# Designing a minibinder for a Devosia GYD family protein

The target is a GYD family protein from Devosia.

Target sequence: MSKYIMLLNWTDQGIKTIKDSAGRYDAAKASAKQAGITFEAVYMTFGQYDQLIVADAPSDEAIATFILRASALGNVRGTTLKAFDESQYRKITAAV

Starting binder sequence: SAEELRELDAFRQRLIDELRRRLEEAGDPDVEEKVEELGDIGAALIESVEEGRISADQARRIMRETRDRLLQ

Predicted complex (target, then binder):
């Protein structure tokens, strides 16, 4: 399992029906679970991005497939970061 | 309410049945996978209604959106 951080913006379509955003998140969370992906946390944010989701996924391919499928619905677009938790961060930097 | 949740579950089942029928008519190779996905999403939405996180109307709208996506 690897950690990913999704940084999302609502599209014009997504913002026009923003009252359905929470339900879409619930649906996305259930859909992700079928792919072995767990949403660990979600935040609505001010600034450059509208939403931040922390996820665990079994592979790059699994999260990439999910992101493309979710984005194709047309309500969000974003950037995804592969992340290393504190333990991984400490291990990686100690090996330099 | 319990009645509202029962009506939502009946709505979920009707959408599942409709999705299966239409996918079978279209010869879709992924009927069972798509039907399972709609069912699981619907169950999660009903749970969210039960917990007061979304309304029944919102759940119905998202279930219909999901059905429509899966038919494409």
């Amino acid at each position: 399992m690897s950690k990913y951080i999704m940084l999302l913006n609502w599209t014009d379509q997504g913002i026009k029906t923003i009252k359905d955003s929470a339900g879409r998140y619930d649906a996305a969370k259930a859909s992700a679970k079928q792919a072995g992906i767990t949403f660990e946390a979600v935040y609505m944010t001010f600034g450059q991005y509208d939403q931040l989701i922390v996820a665990d996924a079994p592979s790059d391919e699994a999260i990439a497939t999910f992101i493309l499928r979710a984005s194709a619905l047309g309500n969000v677009r974003g950037t995804t970061l592969k992340a290393f938790d504190e333990s991984q961060y400490r291990k990686i930097t100690a090996a330099v | 309410s319990a009645e509202e949740l029962r009506e939502l579950d009946a709505f979920r089942q009707r959408l599942i049945d409709e999705l299966r029928r239409r996918l079978e008519e279209a010869g879709d190779p992924d009927v069972e996978e798509k039907v399972e996905e709609l069912g699981d999403i619907g169950a999660a939405l009903i749970e969210s209604v039960e917990e007061g996180r979304i309304s029944a109307d919102q759940a119905r709208r998202i279930m219909r959106e999901t059905r429509d996506r899966l038919l494409q």

All structures and binding effects described here are computed, not measured.

## Glu65Ser

Glu65Ser is predicted to bind far more weakly than the starting design, which serves as our reference. In the binder's helix 3, Glu65 forms a salt bridge with target Arg24, despite lying near the negative target Asp20. Serine is short and neutral, and the variant has no reliable pose, suggesting that the bridge outweighs the repulsion.

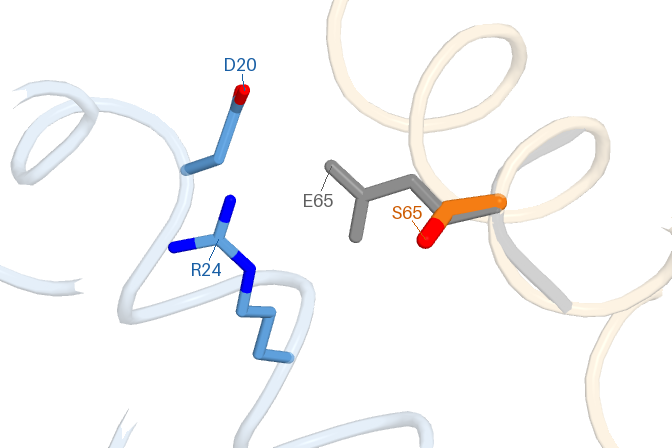
Glu65Ser laid onto the reference pose, with the old side chain gray, the new one orange, and target Asp20 and Arg24 blue. The close-ups each come from a single predicted structure, whose polar contacts are dashed; the text goes by what most predictions agree on, which may be fewer bonds.

## Ile54Met

Ile54Met gives a much poorer predicted binder. Ile54 sits in a binder loop and rests against target Ala22 and Gly23. Such small residues offer a shallow surface, which may suit compact, branched isoleucine better than long, flexible methionine. Where the methionine ends up is uncertain.

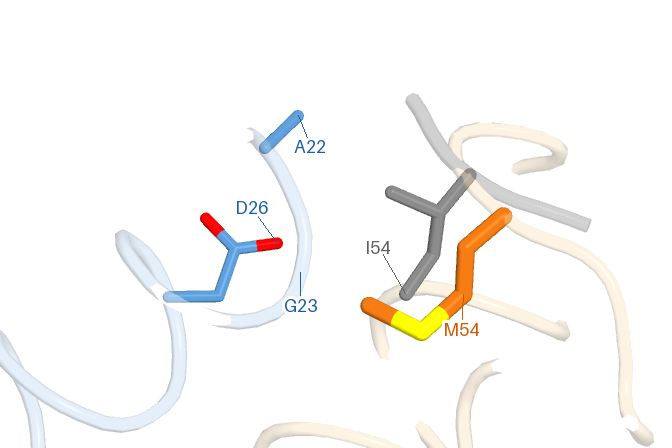
Ile54Met beside target Ala22, Gly23 and Asp26.

## Gln58Glu

Gln58Glu, in helix 3, is predicted to weaken binding sharply. The binder's glutamine hydrogen-bonds to the backbone of target Lys19, whereas the variant cannot be placed with confidence. Glutamate has nearly the same shape, so the likely problem is chemical: it lacks the amide's hydrogen-bond donor and brings negative charge toward target Asp20.

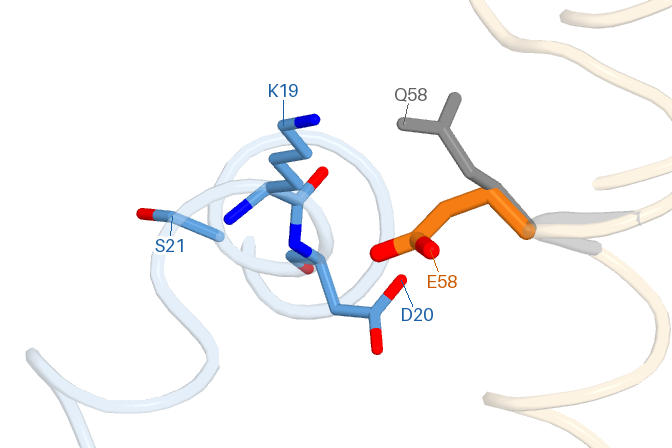
Gln58Glu laid onto the reference pose, with target Lys19, Asp20 and Ser21.

## Leu45Thr and Ile54Trp

Together, Leu45Thr and Ile54Trp are predicted to impair binding severely. Binder Leu45, in helix 2, and Ile54 both cover target Gly23, whose lack of a side chain allows a close approach. Shrinking one and enlarging the other could spoil that fit, but the new pose is unreliable and the two effects cannot be separated here.

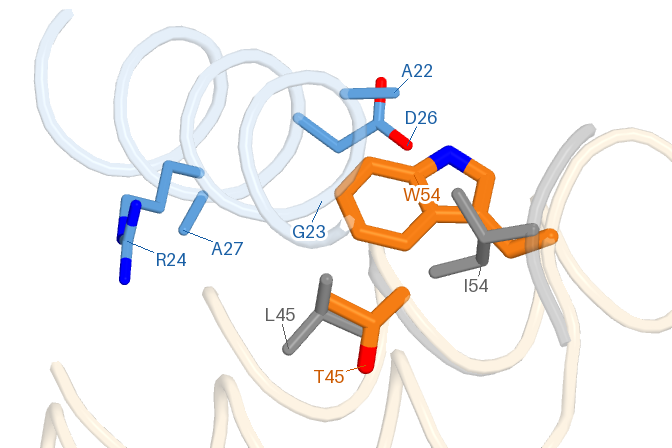
Leu45Thr and Ile54Trp laid onto the reference pose, with target Ala22, Gly23, Arg24, Asp26 and Ala27.

## Gln58Glu and Glu65Ala

The variant with Gln58Glu and Glu65Ala is predicted to bind much worse. It gives up the amide that bonds to target Lys19 and the acid that pairs with target Arg24, and no convincing complex emerges. Gln58Glu is already very costly alone, so this says little about alanine.

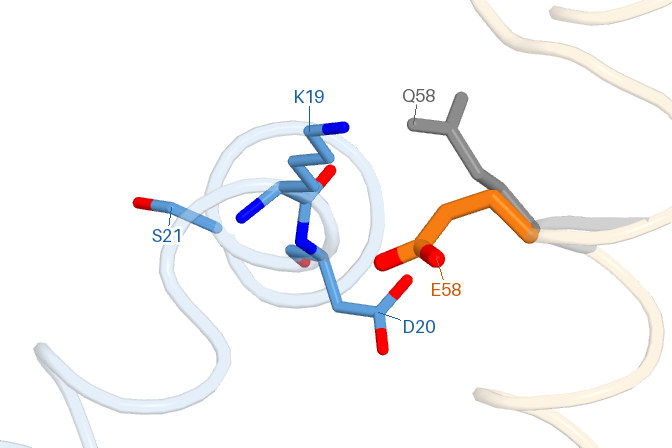
Gln58Glu from this variant, laid onto the reference pose near target Lys19, Asp20 and Ser21.

## Ser48Leu and Ile54Met

Combining Ser48Leu with Ile54Met makes a far poorer predicted binder. Ser48, in binder helix 2, hydrogen-bonds to target Asp26, which a leucine side chain cannot do. However, the variant's contacts are unresolved, and Ile54Met alone could account for the outcome.

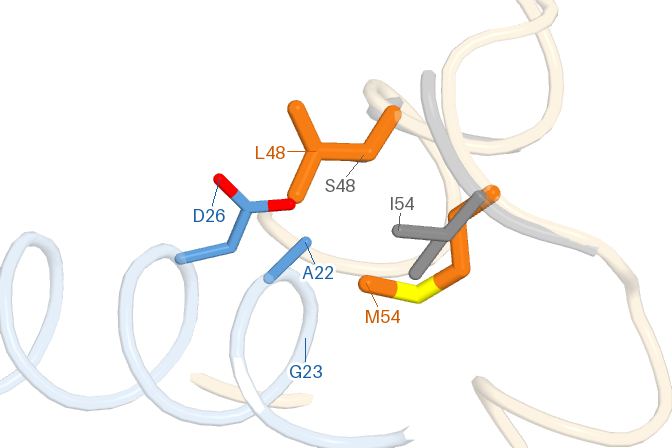
Ser48Leu and Ile54Met laid onto the reference pose, with target Ala22, Gly23 and Asp26.

## Arg61His and Glu65Tyr

Arg61His with Glu65Tyr is predicted to weaken binding greatly. In the reference, these helix 3 residues form complementary salt bridges, Arg61 with target Asp20 and Glu65 with target Arg24. Two largely neutral rings probably suit this charged patch less well, though the variant yields no trustworthy pose to confirm it.

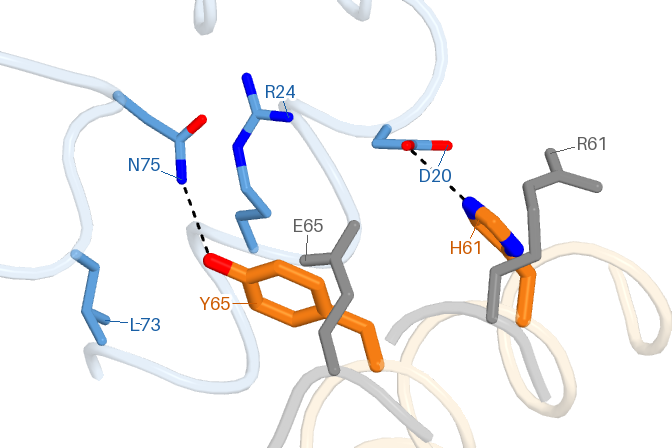
Arg61His and Glu65Tyr with target Asp20, Arg24, Leu73 and Asn75.

## Leu70Arg

Leu70Arg is predicted to bind more weakly. Leu70, in binder helix 3, only grazes target Arg69, but its replacement puts a positive charge close to that positive side chain. Binder Ile62 also loses contact with target Asp20. Repulsion is a plausible cause: even a peripheral position can matter once it carries a charge.

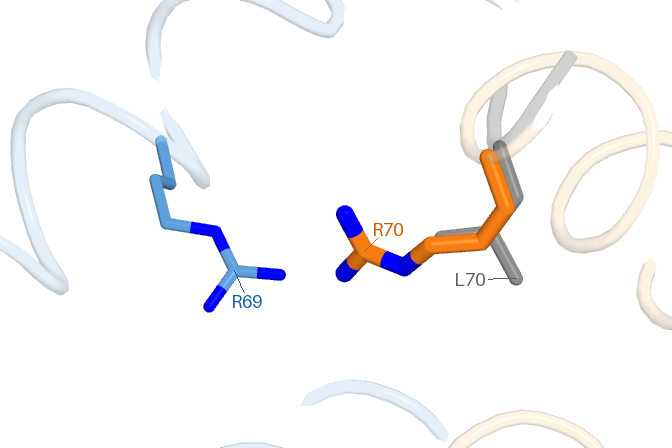
Leu70Arg beside target Arg69.

## Asp40Glu and Leu45Ala

Asp40Glu and Leu45Ala, both in helix 2, give a much poorer predicted binder. Binder Asp40 lies against target Gln34 and hydrogen-bonds to it, while Leu45 covers target Gly23. A longer acid might misalign the bond, and alanine might leave a gap. With the new pose in doubt, either change could be responsible.

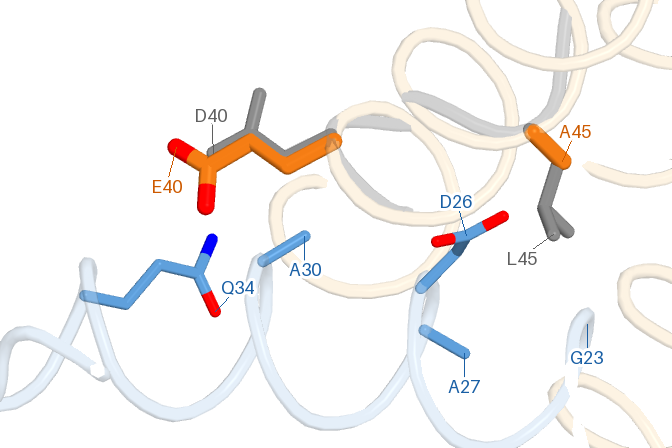
Asp40Glu and Leu45Ala laid onto the reference pose, with target Gly23, Asp26, Ala27, Ala30 and Gln34.

## Glu3Ser and Ile62Arg

Glu3Ser plus Ile62Arg is predicted to bind far worse. Glu3, in binder helix 1, has no lasting contact with the target, whereas Ile62, in helix 3, nestles against target Asp20 and Gly23. Crowding by the long, charged arginine seems the likelier cause, but neither change is tested alone and the variant has no dependable pose.

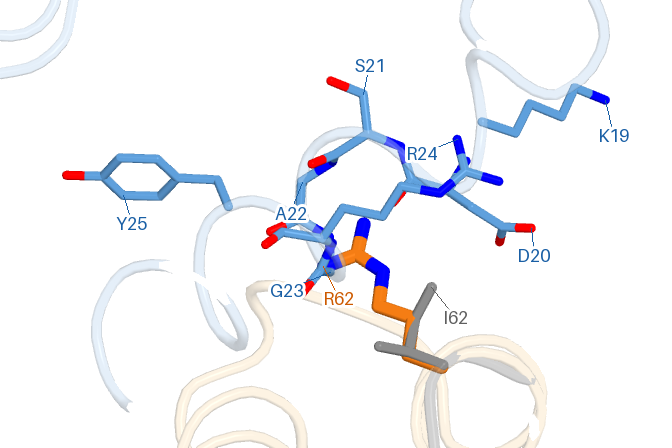
Ile62Arg laid onto the reference pose, with the target stretch from Lys19 to Tyr25.

## Ile41Phe

Ile41Phe is predicted to impair binding. Ile41, in binder helix 2, touches target Ala27. The larger ring also reaches target Ser31 and Leu73, and the binder shifts. Its Glu37 loses hold of target Ser31, Gln34 and Arg69, while its Glu33 pairs with that arginine instead. Binder Leu45 and Ser48 gain packing against target Ala27 and Asp26, respectively. The new contacts apparently do not compensate for the displacement.

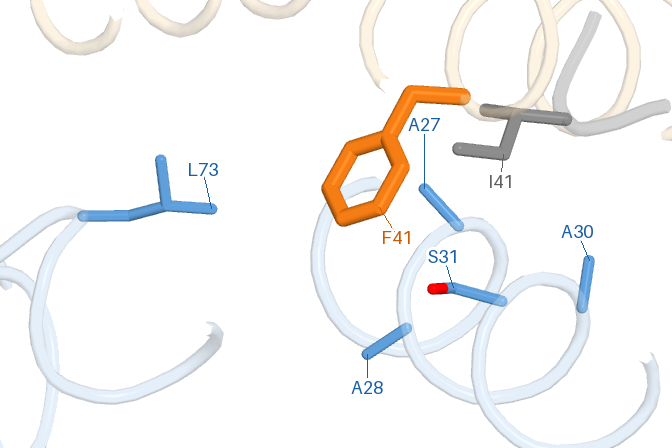
Ile41Phe among target Ala27, Ala28, Ala30, Ser31 and Leu73.

## Ile54Trp

On its own, Ile54Trp is predicted to bind much more weakly. The loop isoleucine's fit against target Ala22 and Gly23 gives way to an uncertain pose. Both flexible methionine and bulky tryptophan fare badly here, suggesting that this spot needs a particular size and shape as well as hydrophobicity.

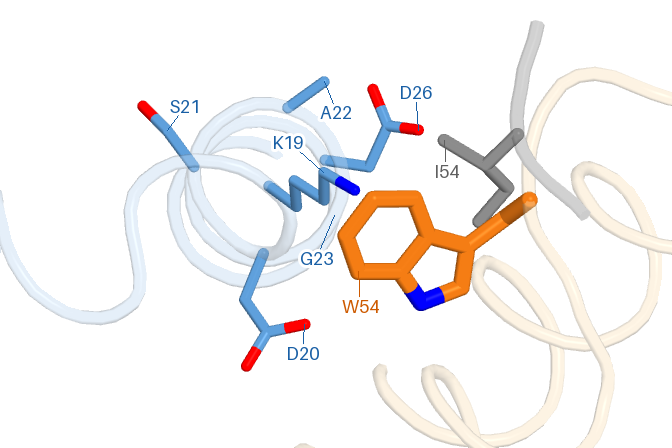
Ile54Trp with target Lys19, Asp20, Ser21, Ala22, Gly23 and Asp26.

## Glu37Asn and Arg61Tyr

Glu37Asn with Arg61Tyr is a far poorer predicted binder. Glu37, in binder helix 2, hydrogen-bonds to target Ser31, leans on target Gln34 and pairs with target Arg69, while binder Arg61 pairs with target Asp20. Besides being neutral, asparagine may be too short or tyrosine too bulky. No clear pose distinguishes these possibilities.

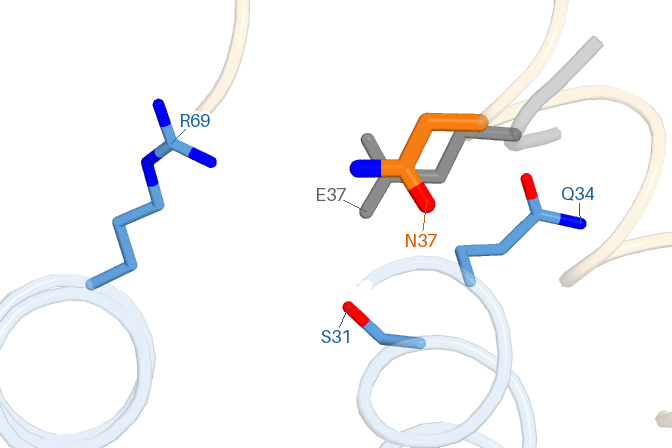
Glu37Asn facing target Ser31, Gln34 and Arg69.

## Glu37Leu and Arg69Gln

Glu37Leu and Arg69Gln together are predicted to strengthen binding, and both carry forward into the new reference. Binder Leu37 gives up glutamate's hydrogen bond to target Ser31 and salt bridge to target Arg69, and instead packs against target Ser31 and Gln34.

In helix 3, the binder's own Arg69 lies close to target Arg69. Glutamine removes that like-charge pairing while keeping contact with target Leu73. The gain may come from nonpolar packing, relief of repulsion or both.

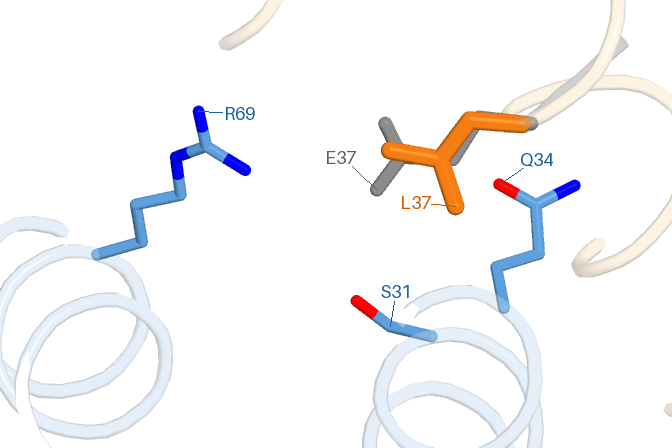
Glu37Leu facing target Ser31, Gln34 and Arg69.

## Ser48Arg

Added to the new reference, Ser48Arg is predicted to weaken binding drastically. Arginine could in principle turn serine's hydrogen bond with target Asp26 into a salt bridge, yet the variant finds no reliable placement. There may be room for only a small side chain, which would also fit the result involving Ser48Leu.

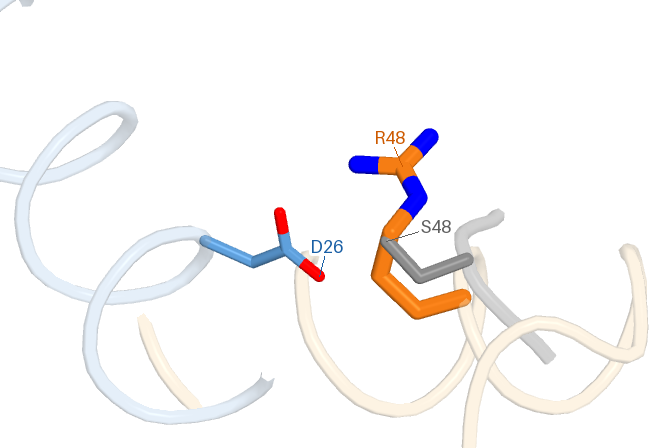
Ser48Arg beside target Asp26.

## Arg61Ser and Ile62Val

Arg61Ser with Ile62Val leaves predicted binding about the same, and the pair is not kept. Binder Ser61 replaces the salt bridge to target Asp20 with a hydrogen bond. Val62 preserves the packing against target Asp20 and Gly23 and also meets target Arg24. The bridge thus appears dispensable, at least when a polar contact and a branched neighbor remain.

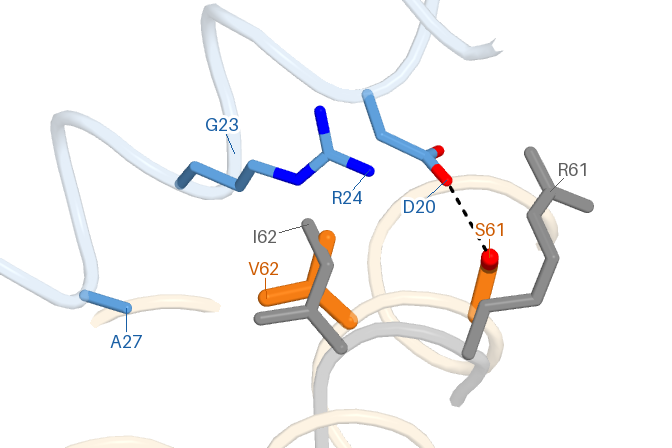
Arg61Ser and Ile62Val with target Asp20, Gly23, Arg24 and Ala27.

## Ile41Thr and Glu65Ser

The variant carrying Ile41Thr and Glu65Ser is predicted to bind much worse. Threonine only brushes target Ala27, where isoleucine packs, and Ser65 offers no stable contact in place of the bridge to target Arg24. Binder Leu37 also loses target Gln34, and Ile54 loses target Ala22.

New contacts, from binder Leu45 to target Ala27 and a salt bridge from binder Arg53 to target Asp26, do not rescue it. Since Glu65Ser alone badly harms the starting design, threonine's share is unclear.

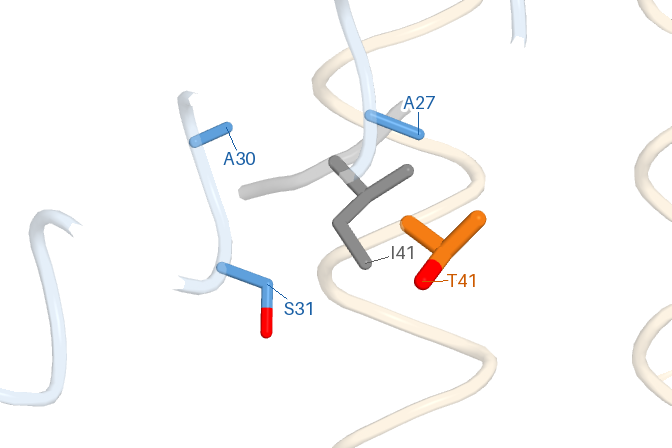
Ile41Thr near target Ala27, Ala30 and Ser31.

## Thr66His

Thr66His is predicted to bind more tightly and becomes the reference. Thr66, in binder helix 3, makes no consistent target contact, but histidine reaches target Ala27 and Leu73. Binder Leu45 gains contact with target Ala27 and Gln69 with target Ala72, while Ile54 lets go of target Ala22. The ring probably fills space over a nonpolar patch that threonine cannot reach.

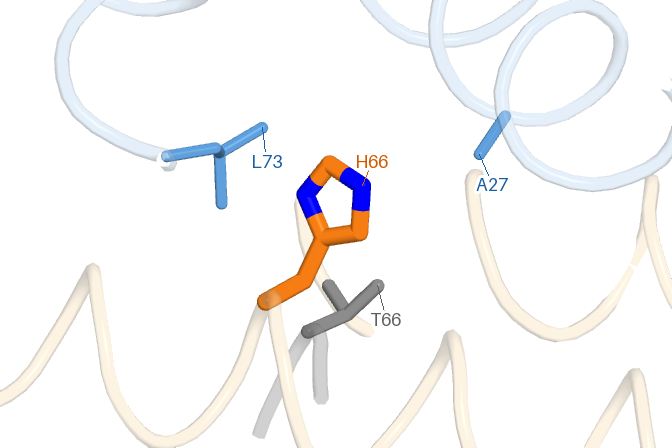
Thr66His with target Ala27 and Leu73.

## The resulting design

The best design in the series combines Glu37Leu, Thr66His and Arg69Gln. It is a far better predicted binder than the start, with a confidently modelled interface.

Final sequence: SAEELRELDAFRQRLIDELRRRLEEAGDPDVEEKVELLGDIGAALIESVEEGRISADQARRIMREHRDQLLQ

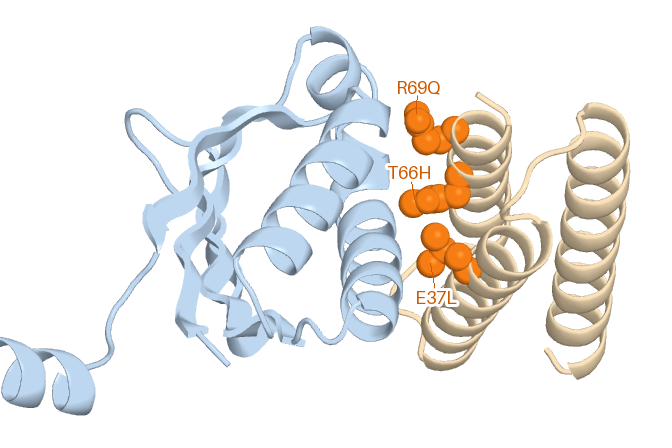
The whole final complex, with the target pale blue, the binder pale orange, and the side chains changed by Glu37Leu, Thr66His and Arg69Gln as orange spheres.

## What this target wants from a binder

The predictions favor closely fitted nonpolar side chains over target Gly23 and Ala27, supplied by binder Ile41, Leu45, Ile54 and Ile62. Isoleucine is preferred to phenylalanine at 41, and to methionine or tryptophan at 54. Extra bulk helps at binder position 66, where histidine spans target Ala27 and Leu73.

Around this core, they favor keeping matched polar partners: binder Glu65 for target Arg24, and the neutral amide of binder Gln58 for the backbone of target Lys19. Target Asp26 is served by the binder's small Ser48, joined in the final design by Arg53. Binder Asp40 bonds to target Gln34, though its importance is never isolated. Target Asp20 accepts either binder Arg61 or, alongside Val62, a serine.

Near target Arg69, the predictions favor the uncharged combination of binder Leu37 and Gln69. They argue against adding positive charge at binder position 70, putting long or bulky side chains where compact ones already fit, and giving up the acid at 65 or the amide at 58.